# Side-chain changes in an antibody Fv against a putative excinuclease ABC subunit C

A loop proline, flanked by a glutamate and lying just beyond a helix, marks the site on the target, a putative bacterial excinuclease ABC C subunit. The binder is an antibody Fv whose heavy chain initially covers this loop while its light chain lies along the helix.

Target sequence: MPRRCATRNDLMKPGYVYIMTNKNNTTLYVGVTSDLERRVKEHKSKKDPKSFTARYNLNKLVYHEAHQMIGDAIAREKQLKAGNRAKKMALIESINPEWQDLIIGDE

Starting design: VH: QVQLVQSGAEVKKPGSSVKVSCKASGGTSINPLMHWVRQAPGQGLEWIGRINLNSGRTNYNQKFKGRATITADKSTSTAYMELSSLRSEDTAVYYCARISNNEGGALAYWGQGTLVTVSS VL: QIQLTQSPSSLSASVGDRVTITCSASSSIYIVYWYQQKPGKAPKAWIYYNNMLQSGVPSRFSGSGSGTDYTLTISSLQPEDFATYYCQQNTKYPSTFGGGTKVEIK

In silico complex, binder last:
């Protein structure tokens, strides 16, 4: 059994998998974060202008899912990135068939 | 907290119509989709359709083509499902249901159900 | 439309037994949801995204599958697990449910 360490504690915090897209829904970006609201704000403001999302103007949040453990979210993100476009579209359309920019949080 | 309150039970004759209401309250960030699902006595679940409460756009199960009409009144946060040309096999509990964005397309919030009995 | 065939339609098992319920789709799908329903009650969301447990669902439940074949497993059946379980697909319009599997405690 691996010895307990600080990286294990990082993996026990909540995580979110999300999908960003452009206005025309042609390019999909799958991401993972521990803080969805902050990360989406960073994408929309183009905080890193060299990032994929900034260069392709992917500033519409069309999908997100929560995980109790960030490690599970990381594994899920890798699974979704490996999947085809049809799988990502099915996920998006299961909650957002009109591909609208989603509202984050309870308010 | 999301609450879905449906109209009361109804008894209908074959050939008539029924309109079931579902009033949503609580929760300000829930997904705008409202789904309708029915369950005949001792039987399984059957999806009827959905409406986007913000846009009014609807999608229906083809089985109910021409008989089901789903509408919404955004000002009262109320959705309606009308089923016409009723038959005895339409006897069922009718549910409205909504999803949480954080749990994908799973129907996380259910109304209490409305029993519609079609008998002559 | 996509037909979901659940198997078995009913089963009787003892407390502590491992129970497996299958959901087979008529063509390939990506997302299966599972619901638990007790008599006289509305269904409860139980498993989403094939294998993710809803909040409050015990860890003895698990989901798996891909393509056309999906399963819900209870590793050690408990008395409170008496219910009917339904799968649902939302990959292809219209959304459809399986016929249900009634789990009875012997």
């Amino acid at each position: 059994m691996p010895r307990r360490c600080a990286t294990r504690n990082d993996l026990m915090k909540p995580g979110y998998v999300y999908i960003m897209t452009n206005k025309n829904n042609t390019t999909l970006y799958v991401g993972v974060t521990s803080d969805l609201e902050r990360r989406v704000k960073e994408h929309k403001s183009k905080k890193d202008p060299k990032s994929f999302t900034a260069r392709y103007n992917l500033n519409k949040l069309v999908y997100h899912e929560a995980h109790q453990m960030i490690g599970d979210a990381i594994a899920r993100e890798k699974q979704l990135k490996a999947g085809n476009r049809a799988k990502k579209m099915a996920l998006i359309e299961s909650i957002n068939p009109e591909w609208q920019d989603l509202i984050i949080g309870d308010e | 907290q999301v609450q879905l309150v449906q109209s009361g039970a109804e008894v209908k004759k074959p050939g008539s119509s029924v309109k079931v209401s579902c009033k949503a309250s609580g929760g300000t960030s829930i997904n705008p989709l409202m789904h309708w699902v029915r369950q005949a006595p001792g039987q399984g679940l059957e999806w009827i359709g959905r409406i986007n409460l913000n846009s009014g756009r609807t999608n229906y199960n083809q089985k109910f083509k021409g008989r089901a009409t789903i509408t919404a009144d955004k000002s009262t946060s109320t959705a309606y499902m009308e089923l016409s040309s009723l038959r005895s096999e339409d006897t069922a509990v009718y549910y409205c249901a909504r999803i949480s964005n954080n749990e994908g397309g799973a129907l996380a919030y259910w109304g209490q159900g409305t029993l519609v009995t079609v008998s002559s | 439309q996509i037909q979901l065939t659940q198997s078995p339609s009913s089963l009787s098992a003892s407390v502590g037994d491992r129970v497996t319920i299958t959901c087979s789709a008529s063509s390939s799908i990506y997302i299966v949801y599972w619901y638990q329903q007790k008599p006289g009650k509305a269904p409860k969301a139980w498993i989403y995204y094939n294998n993710m447990l809803q909040s409050g669902v015990p860890s003895r439940f698990s989901g798996s599958g891909s393509g056309t074949d999906y399963t819900l497993t209870i590793s050690s059946l408990q008395p409170e697990d008496f219910a009917t379980y339904y799968c649902q697909q939302n990959t292809k319009y219209p959304s459809t449910f399986g016929g249900g599997t009634k789990v009875e405690i012997k």

All structures are modelled, and every effect on binding is computed from them rather than measured. Residues are numbered sequentially along each chain, not by an antibody convention. Each candidate makes one change to the working design, the best design up to that point.

## 1. Heavy-chain Arg50Asn

Against the target, the heavy-chain Arg50Asn variant is predicted to perform worse than the working design. Arg50, in CDR-H2, rests against target Pro97. Asparagine may be too short to reach the proline, although the variant yields no reliable pose to confirm this. Arginine stays.

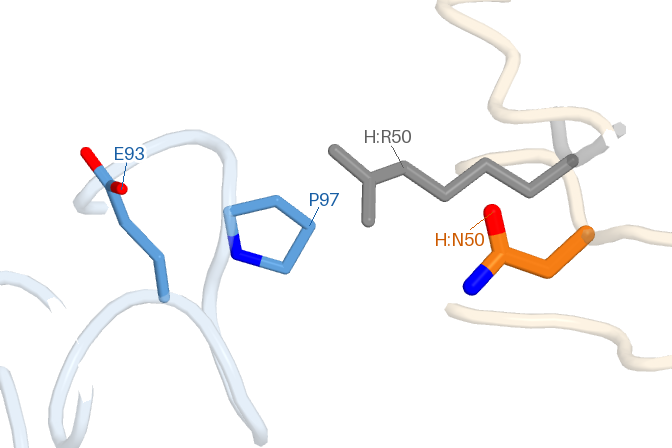
Heavy-chain Arg50Asn, with the old side chain in gray, the new one in orange, and target Glu93 and Pro97 in blue. Each close-up shows one of several predicted models, with close polar atoms joined by dashes; the discussion ignores those that don't recur across predictions.

## 2. Light-chain Asn90Thr

Predicted binding under light-chain Asn90Thr is improved. Asn90, in CDR-L3, only grazes target Ser94, whereas threonine brushes target Ala90 as well. A less polar side chain may suit this face of the helix, though such faint contacts explain little. The change enters the working design.

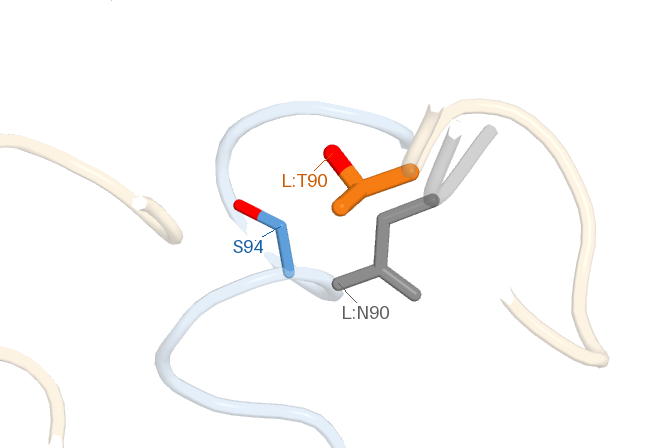
Light-chain Asn90Thr beside target Ser94.

## 3. Heavy-chain Leu33Tyr

Benchmarked against the working design, the heavy-chain Leu33Tyr variant ranks far lower for predicted binding. Leu33, in CDR-H1, makes nonpolar contact with target Ile95 and Pro97. With tyrosine the binder cannot be placed with confidence, perhaps because the larger, hydroxyl-tipped ring crowds this patch. Leucine is retained.

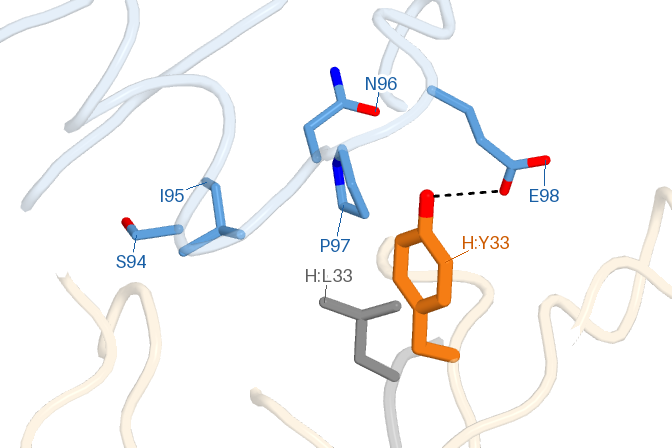
Heavy-chain Leu33Tyr with the target stretch from Ser94 to Glu98.

## 4. Light-chain Asn51Lys

With light-chain Asn51Lys, the binder's modelled hold on the target loosens. Neither residue at this CDR-L2 position touches the target consistently, but light-chain Ile31 loses its contact with target Ala90. The effect is presumably indirect, and the change is dropped.

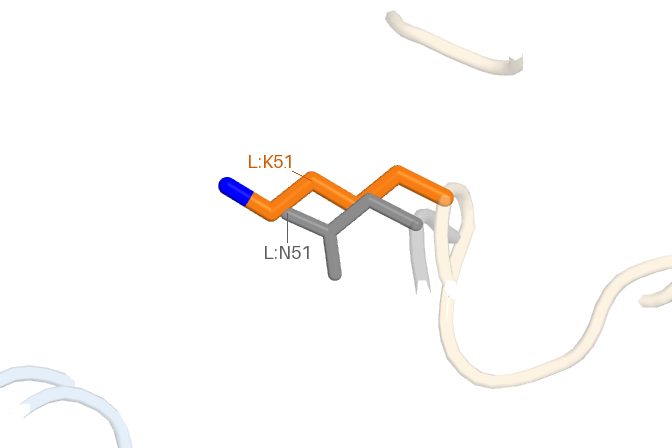
Light-chain Asn51Lys, with no target residue near enough to draw.

## 5. Heavy-chain Arg50Lys

If heavy-chain Arg50Lys is made, the binder is expected to bind far worse. Lysine keeps the positive charge of the arginine that meets target Pro97, yet, like asparagine, it leaves the pose uncertain. Charge alone thus seems insufficient, and arginine's reach and flat guanidinium group may be what suit the proline ring. Arg50 remains.

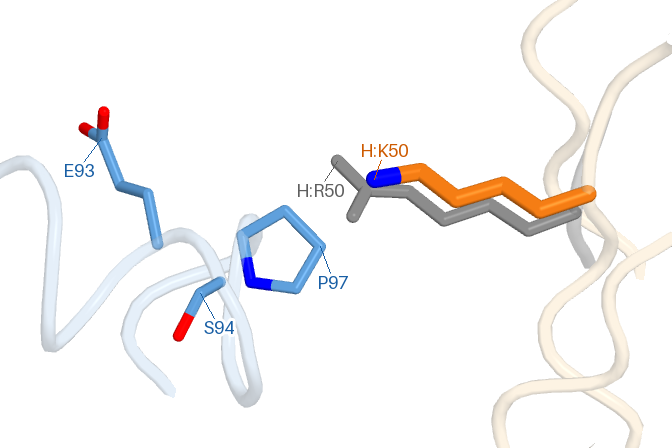
Heavy-chain Arg50Lys near target Glu93, Ser94 and Pro97.

## 6. Heavy-chain Asn101Leu

Due to heavy-chain Asn101Leu, the predicted interaction is undermined. Asn101, in CDR-H3, lies against target His64 and hydrogen-bonds to it through its own backbone. In a shifted pose, leucine meets target Leu36, Glu37, Leu61, His64 and Ile103, and its backbone bonds to Glu37.

Meanwhile, heavy-chain Asn102 loses its packing and backbone hydrogen bond with target Ala66, and light-chain Tyr30 leaves target Ala86. The new, partly hydrophobic contacts apparently do not repay these losses, so asparagine stays.

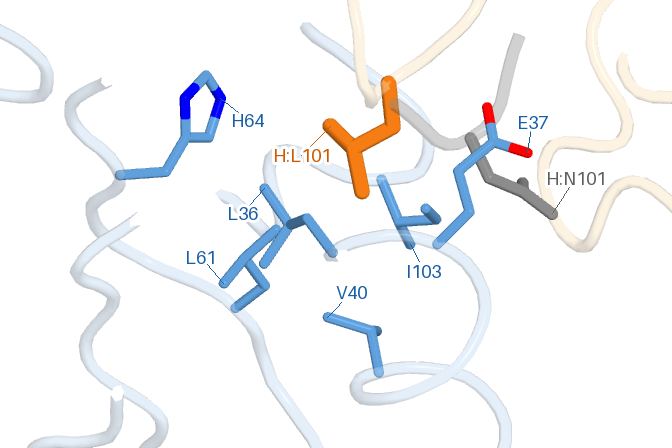
Heavy-chain Asn101Leu, with the old binder overlaid on the new pose, among target Leu36, Glu37, Val40, Leu61, His64 and Ile103.

## 7. Heavy-chain Gly104Val

Against the target, the heavy-chain Gly104Val variant is predicted to perform far worse than the working design. Gly104, in CDR-H3, just reaches target Ile95, and the valine variant has no dependable pose. A branched side chain may lack room here, or the loop may need glycine's backbone freedom. Glycine is kept.

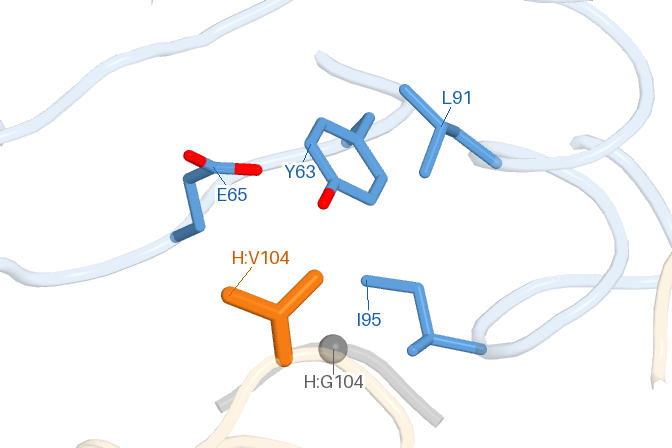
Heavy-chain Gly104Val with target Tyr63, Glu65, Leu91 and Ile95.

## 8. Light-chain Pro94Ser

Computed binding under light-chain Pro94Ser is improved. This CDR-L3 position makes no lasting target contact before or after. Elsewhere in the light chain, Tyr33 gains a hydrogen bond to target Ser94, Tyr30 reaches target Ala90, and Lys92 meets target Glu93. Heavy-chain Leu33 and Ile99, however, lose their packing against target Ile95. Removing the rigid proline may let the light-chain loops settle onto the helix. The change is carried forward.

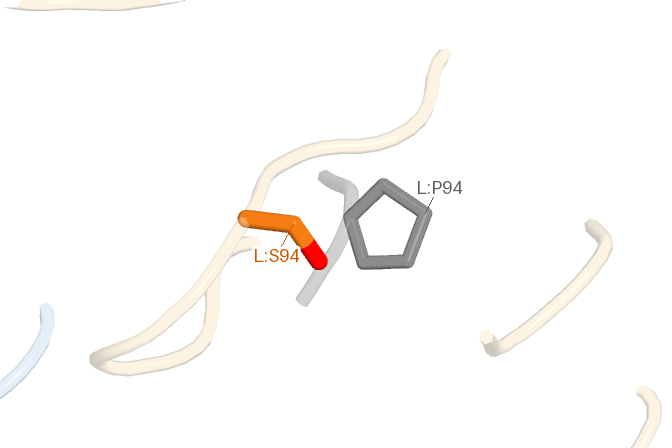
Light-chain Pro94Ser, with no target residue close enough to show.

## 9. Light-chain Lys92Glu

Benchmarked against the working design, the light-chain Lys92Glu variant ranks lower for predicted binding. Lys92, in CDR-L3, lies across target Glu93 and Pro97. Glutamate holds neither contact, plausibly because Glu93 repels it. The pose shifts, with heavy-chain Asn101 leaving target His64 and heavy-chain Ile99 regaining target Ile95. Lysine stays.

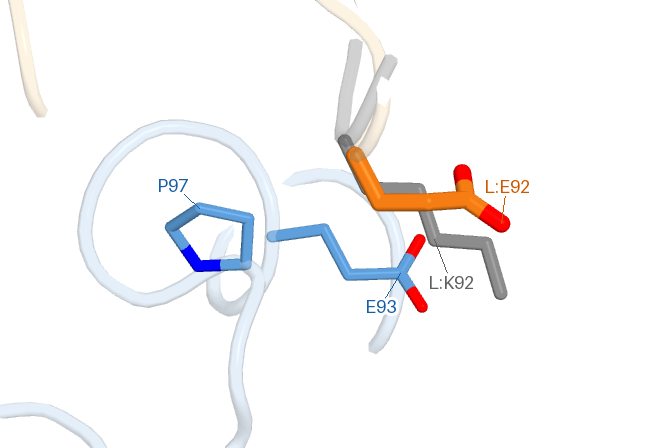
Light-chain Lys92Glu beside target Glu93 and Pro97.

## 10. Light-chain Tyr49Glu

With light-chain Tyr49Glu, the binder's predicted hold is essentially unchanged. Tyr49, in CDR-L2, leans on target Arg76 and Leu91. Glutamate keeps the Leu91 contact, forms a salt bridge with Arg76 and hydrogen-bonds to target Tyr63, while heavy-chain Ile99 regains target Ile95. The lost ring and the nearby negative charge of target Glu65 may offset these gains. The working design keeps tyrosine.

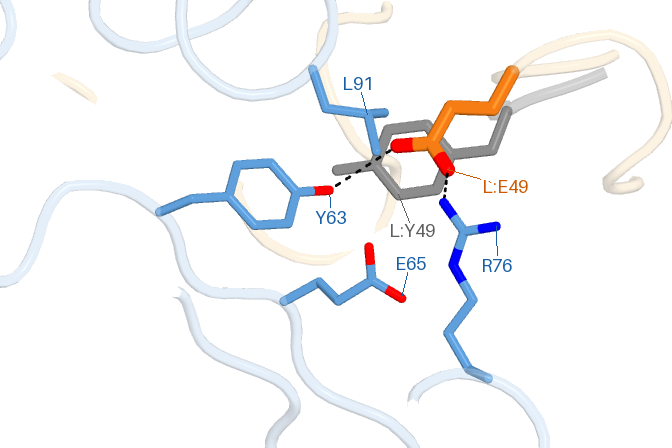
Light-chain Tyr49Glu among target Tyr63, Glu65, Arg76 and Leu91.

## 11. Heavy-chain Asn31Tyr

If heavy-chain Asn31Tyr is made, the binder is expected to bind worse. Asn31, in CDR-H1, hydrogen-bonds to the backbone of target Ile95. Tyrosine bonds instead to the backbone of target His64 and touches target His64, Ile95 and Leu102. Light-chain Thr90 settles against target Ser94, but heavy-chain Asn101 loses His64. The compact amide's original bond may be worth more than the added bulk, and asparagine remains.

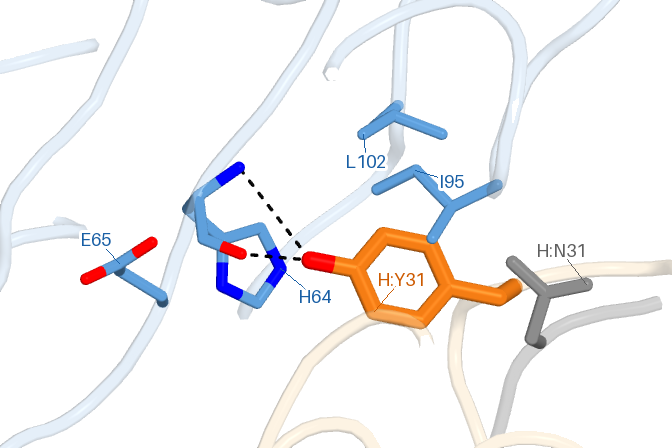
Heavy-chain Asn31Tyr with target His64, Glu65, Ile95 and Leu102.

## 12. Light-chain Tyr30Leu

Due to light-chain Tyr30Leu, the modelled interaction is undermined. Tyr30, in CDR-L1, spans Ala86, Lys87 and Ala90 of the target helix. Leucine reaches only the alanines, suggesting that the broad ring covers this surface better. New contacts from heavy-chain Ile99 to target Ile95, light-chain Met52 to target Arg76, and light-chain Ser55 to target Gln68 do not compensate. The change is set aside.

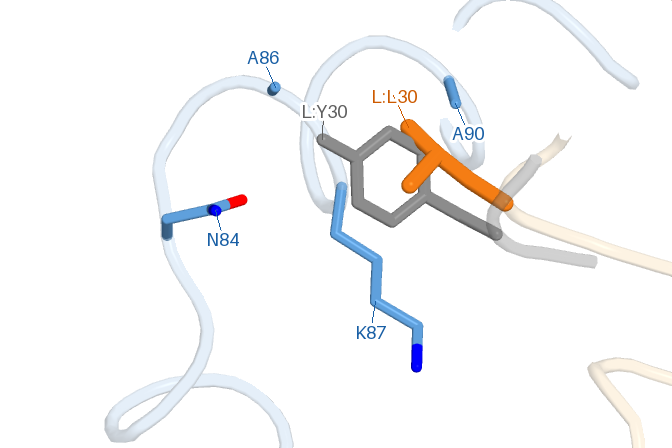
Light-chain Tyr30Leu near target Asn84, Ala86, Lys87 and Ala90.

## 13. Light-chain Lys92Asn

Against the target, the light-chain Lys92Asn variant is predicted to perform worse than the working design. Asparagine preserves lysine's contacts with target Glu93 and Pro97, and heavy-chain Ile99 regains target Ile95, so the contacts do not explain the result. Together with the glutamate candidate, it suggests that a positive charge near Glu93 helps. Lys92 is retained.

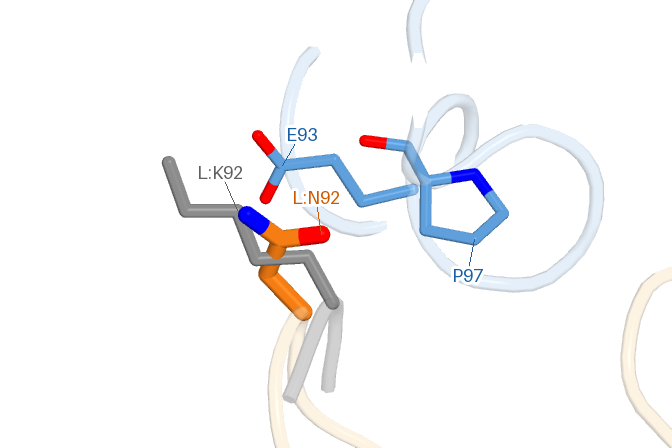
Light-chain Lys92Asn beside target Glu93 and Pro97.

## 14. Heavy-chain Thr28Asn

Predicted binding under heavy-chain Thr28Asn is roughly preserved. Thr28, in CDR-H1, skims Asp106 and Glu107 at the end of the target chain. Asparagine makes no persistent contact, while heavy-chain Leu33 regains target Ile95. This peripheral position seems to contribute little, and threonine stays.

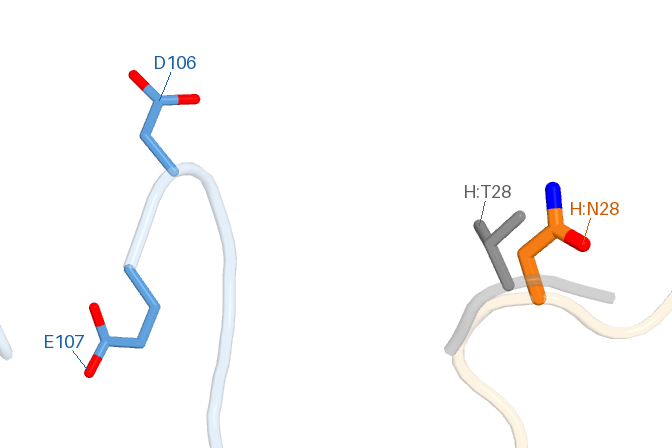
Heavy-chain Thr28Asn near target Asp106 and Glu107.

## 15. Light-chain Tyr30Val

Benchmarked against the working design, the light-chain Tyr30Val variant ranks lower for computed binding. Valine keeps target Lys87 and Ala90 but gives up Ala86. Heavy-chain Asn52 also loses its packing against target Glu98, though heavy-chain Leu33 regains target Ile95. Like leucine, valine appears too small to cover the whole patch, so tyrosine remains.

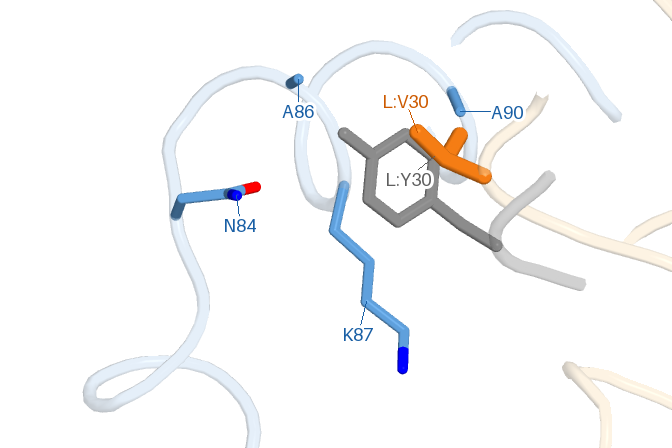
Light-chain Tyr30Val near target Asn84, Ala86, Lys87 and Ala90.

## 16. Light-chain Thr90Tyr

With light-chain Thr90Tyr, the binder's predicted hold tightens. Threonine now only grazes target Ser94, whereas tyrosine rests against it. In the heavy chain, Leu33 and Ile99 both regain target Ile95, and Asn102 gains a hydrogen bond to the backbone of target Ala66. In exchange, target Glu98 loses its packing with heavy-chain Asn52 and its bond with heavy-chain Ser55, and heavy-chain Asn101 leaves target His64. The ring probably fills space that asparagine and threonine leave open. The change is kept.

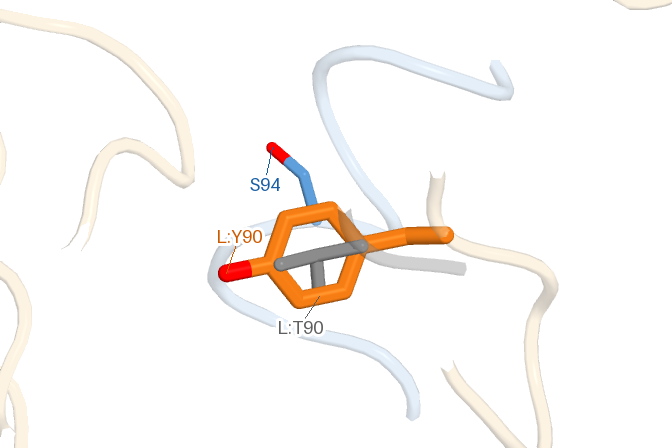
Light-chain Thr90Tyr beside target Ser94.

## The final design and what the target favors

Candidate 16 is the best design overall. It differs from the start by light-chain Asn90Tyr and Pro94Ser, both in CDR-L3, and is predicted to bind far better, with a confidently modelled interface.

Final design: VH: QVQLVQSGAEVKKPGSSVKVSCKASGGTSINPLMHWVRQAPGQGLEWIGRINLNSGRTNYNQKFKGRATITADKSTSTAYMELSSLRSEDTAVYYCARISNNEGGALAYWGQGTLVTVSS VL: QIQLTQSPSSLSASVGDRVTITCSASSSIYIVYWYQQKPGKAPKAWIYYNNMLQSGVPSRFSGSGSGTDYTLTISSLQPEDFATYYCQQYTKYSSTFGGGTKVEIK

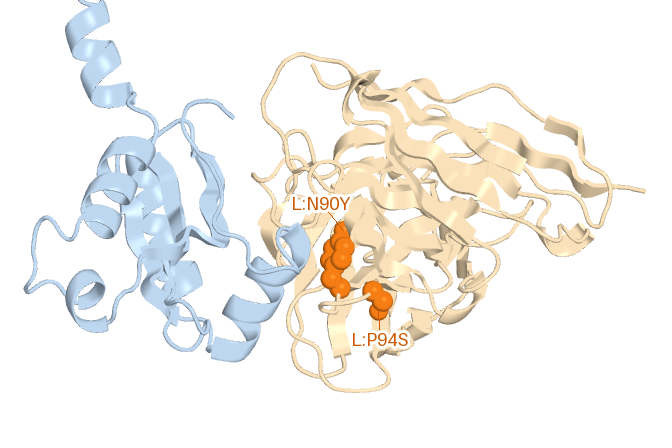
The final complex, with the target in pale blue, the binder in pale orange, and side chains that differ from the start as orange spheres.

Along the target helix from Ala86 to Ile95, the predictions favor broad aromatic and nonpolar coverage. Light-chain Tyr30, Ile31 and Tyr49 cover its earlier turns, while light-chain Tyr90 meets target Ser94, which also hydrogen-bonds to light-chain Tyr33 and the backbone of heavy-chain Gly105. Lysine is preferred at light-chain position 92, beside target Glu93, and serine is preferred to proline at light-chain position 94, away from direct contact.

Around target Ile95 and Pro97, the favored heavy chain supplies aliphatic Leu33 and Ile99, an arginine at position 50, and the small amide of Asn31 bonded to the target backbone. Heavy-chain Asn52 and Arg57 meet target Glu98 with a hydrogen bond and a salt bridge, and heavy-chain Asn102 bonds to the backbone of target Ala66.

The predictions disfavor the bulkier residues tried at heavy-chain positions 31, 33, 101 and 104, smaller aliphatic residues at light-chain position 30, loss of the positive charge at light-chain position 92, and even lysine in place of heavy-chain Arg50. They tolerate asparagine at heavy-chain position 28 and glutamate at light-chain position 49, with no clear gain from either.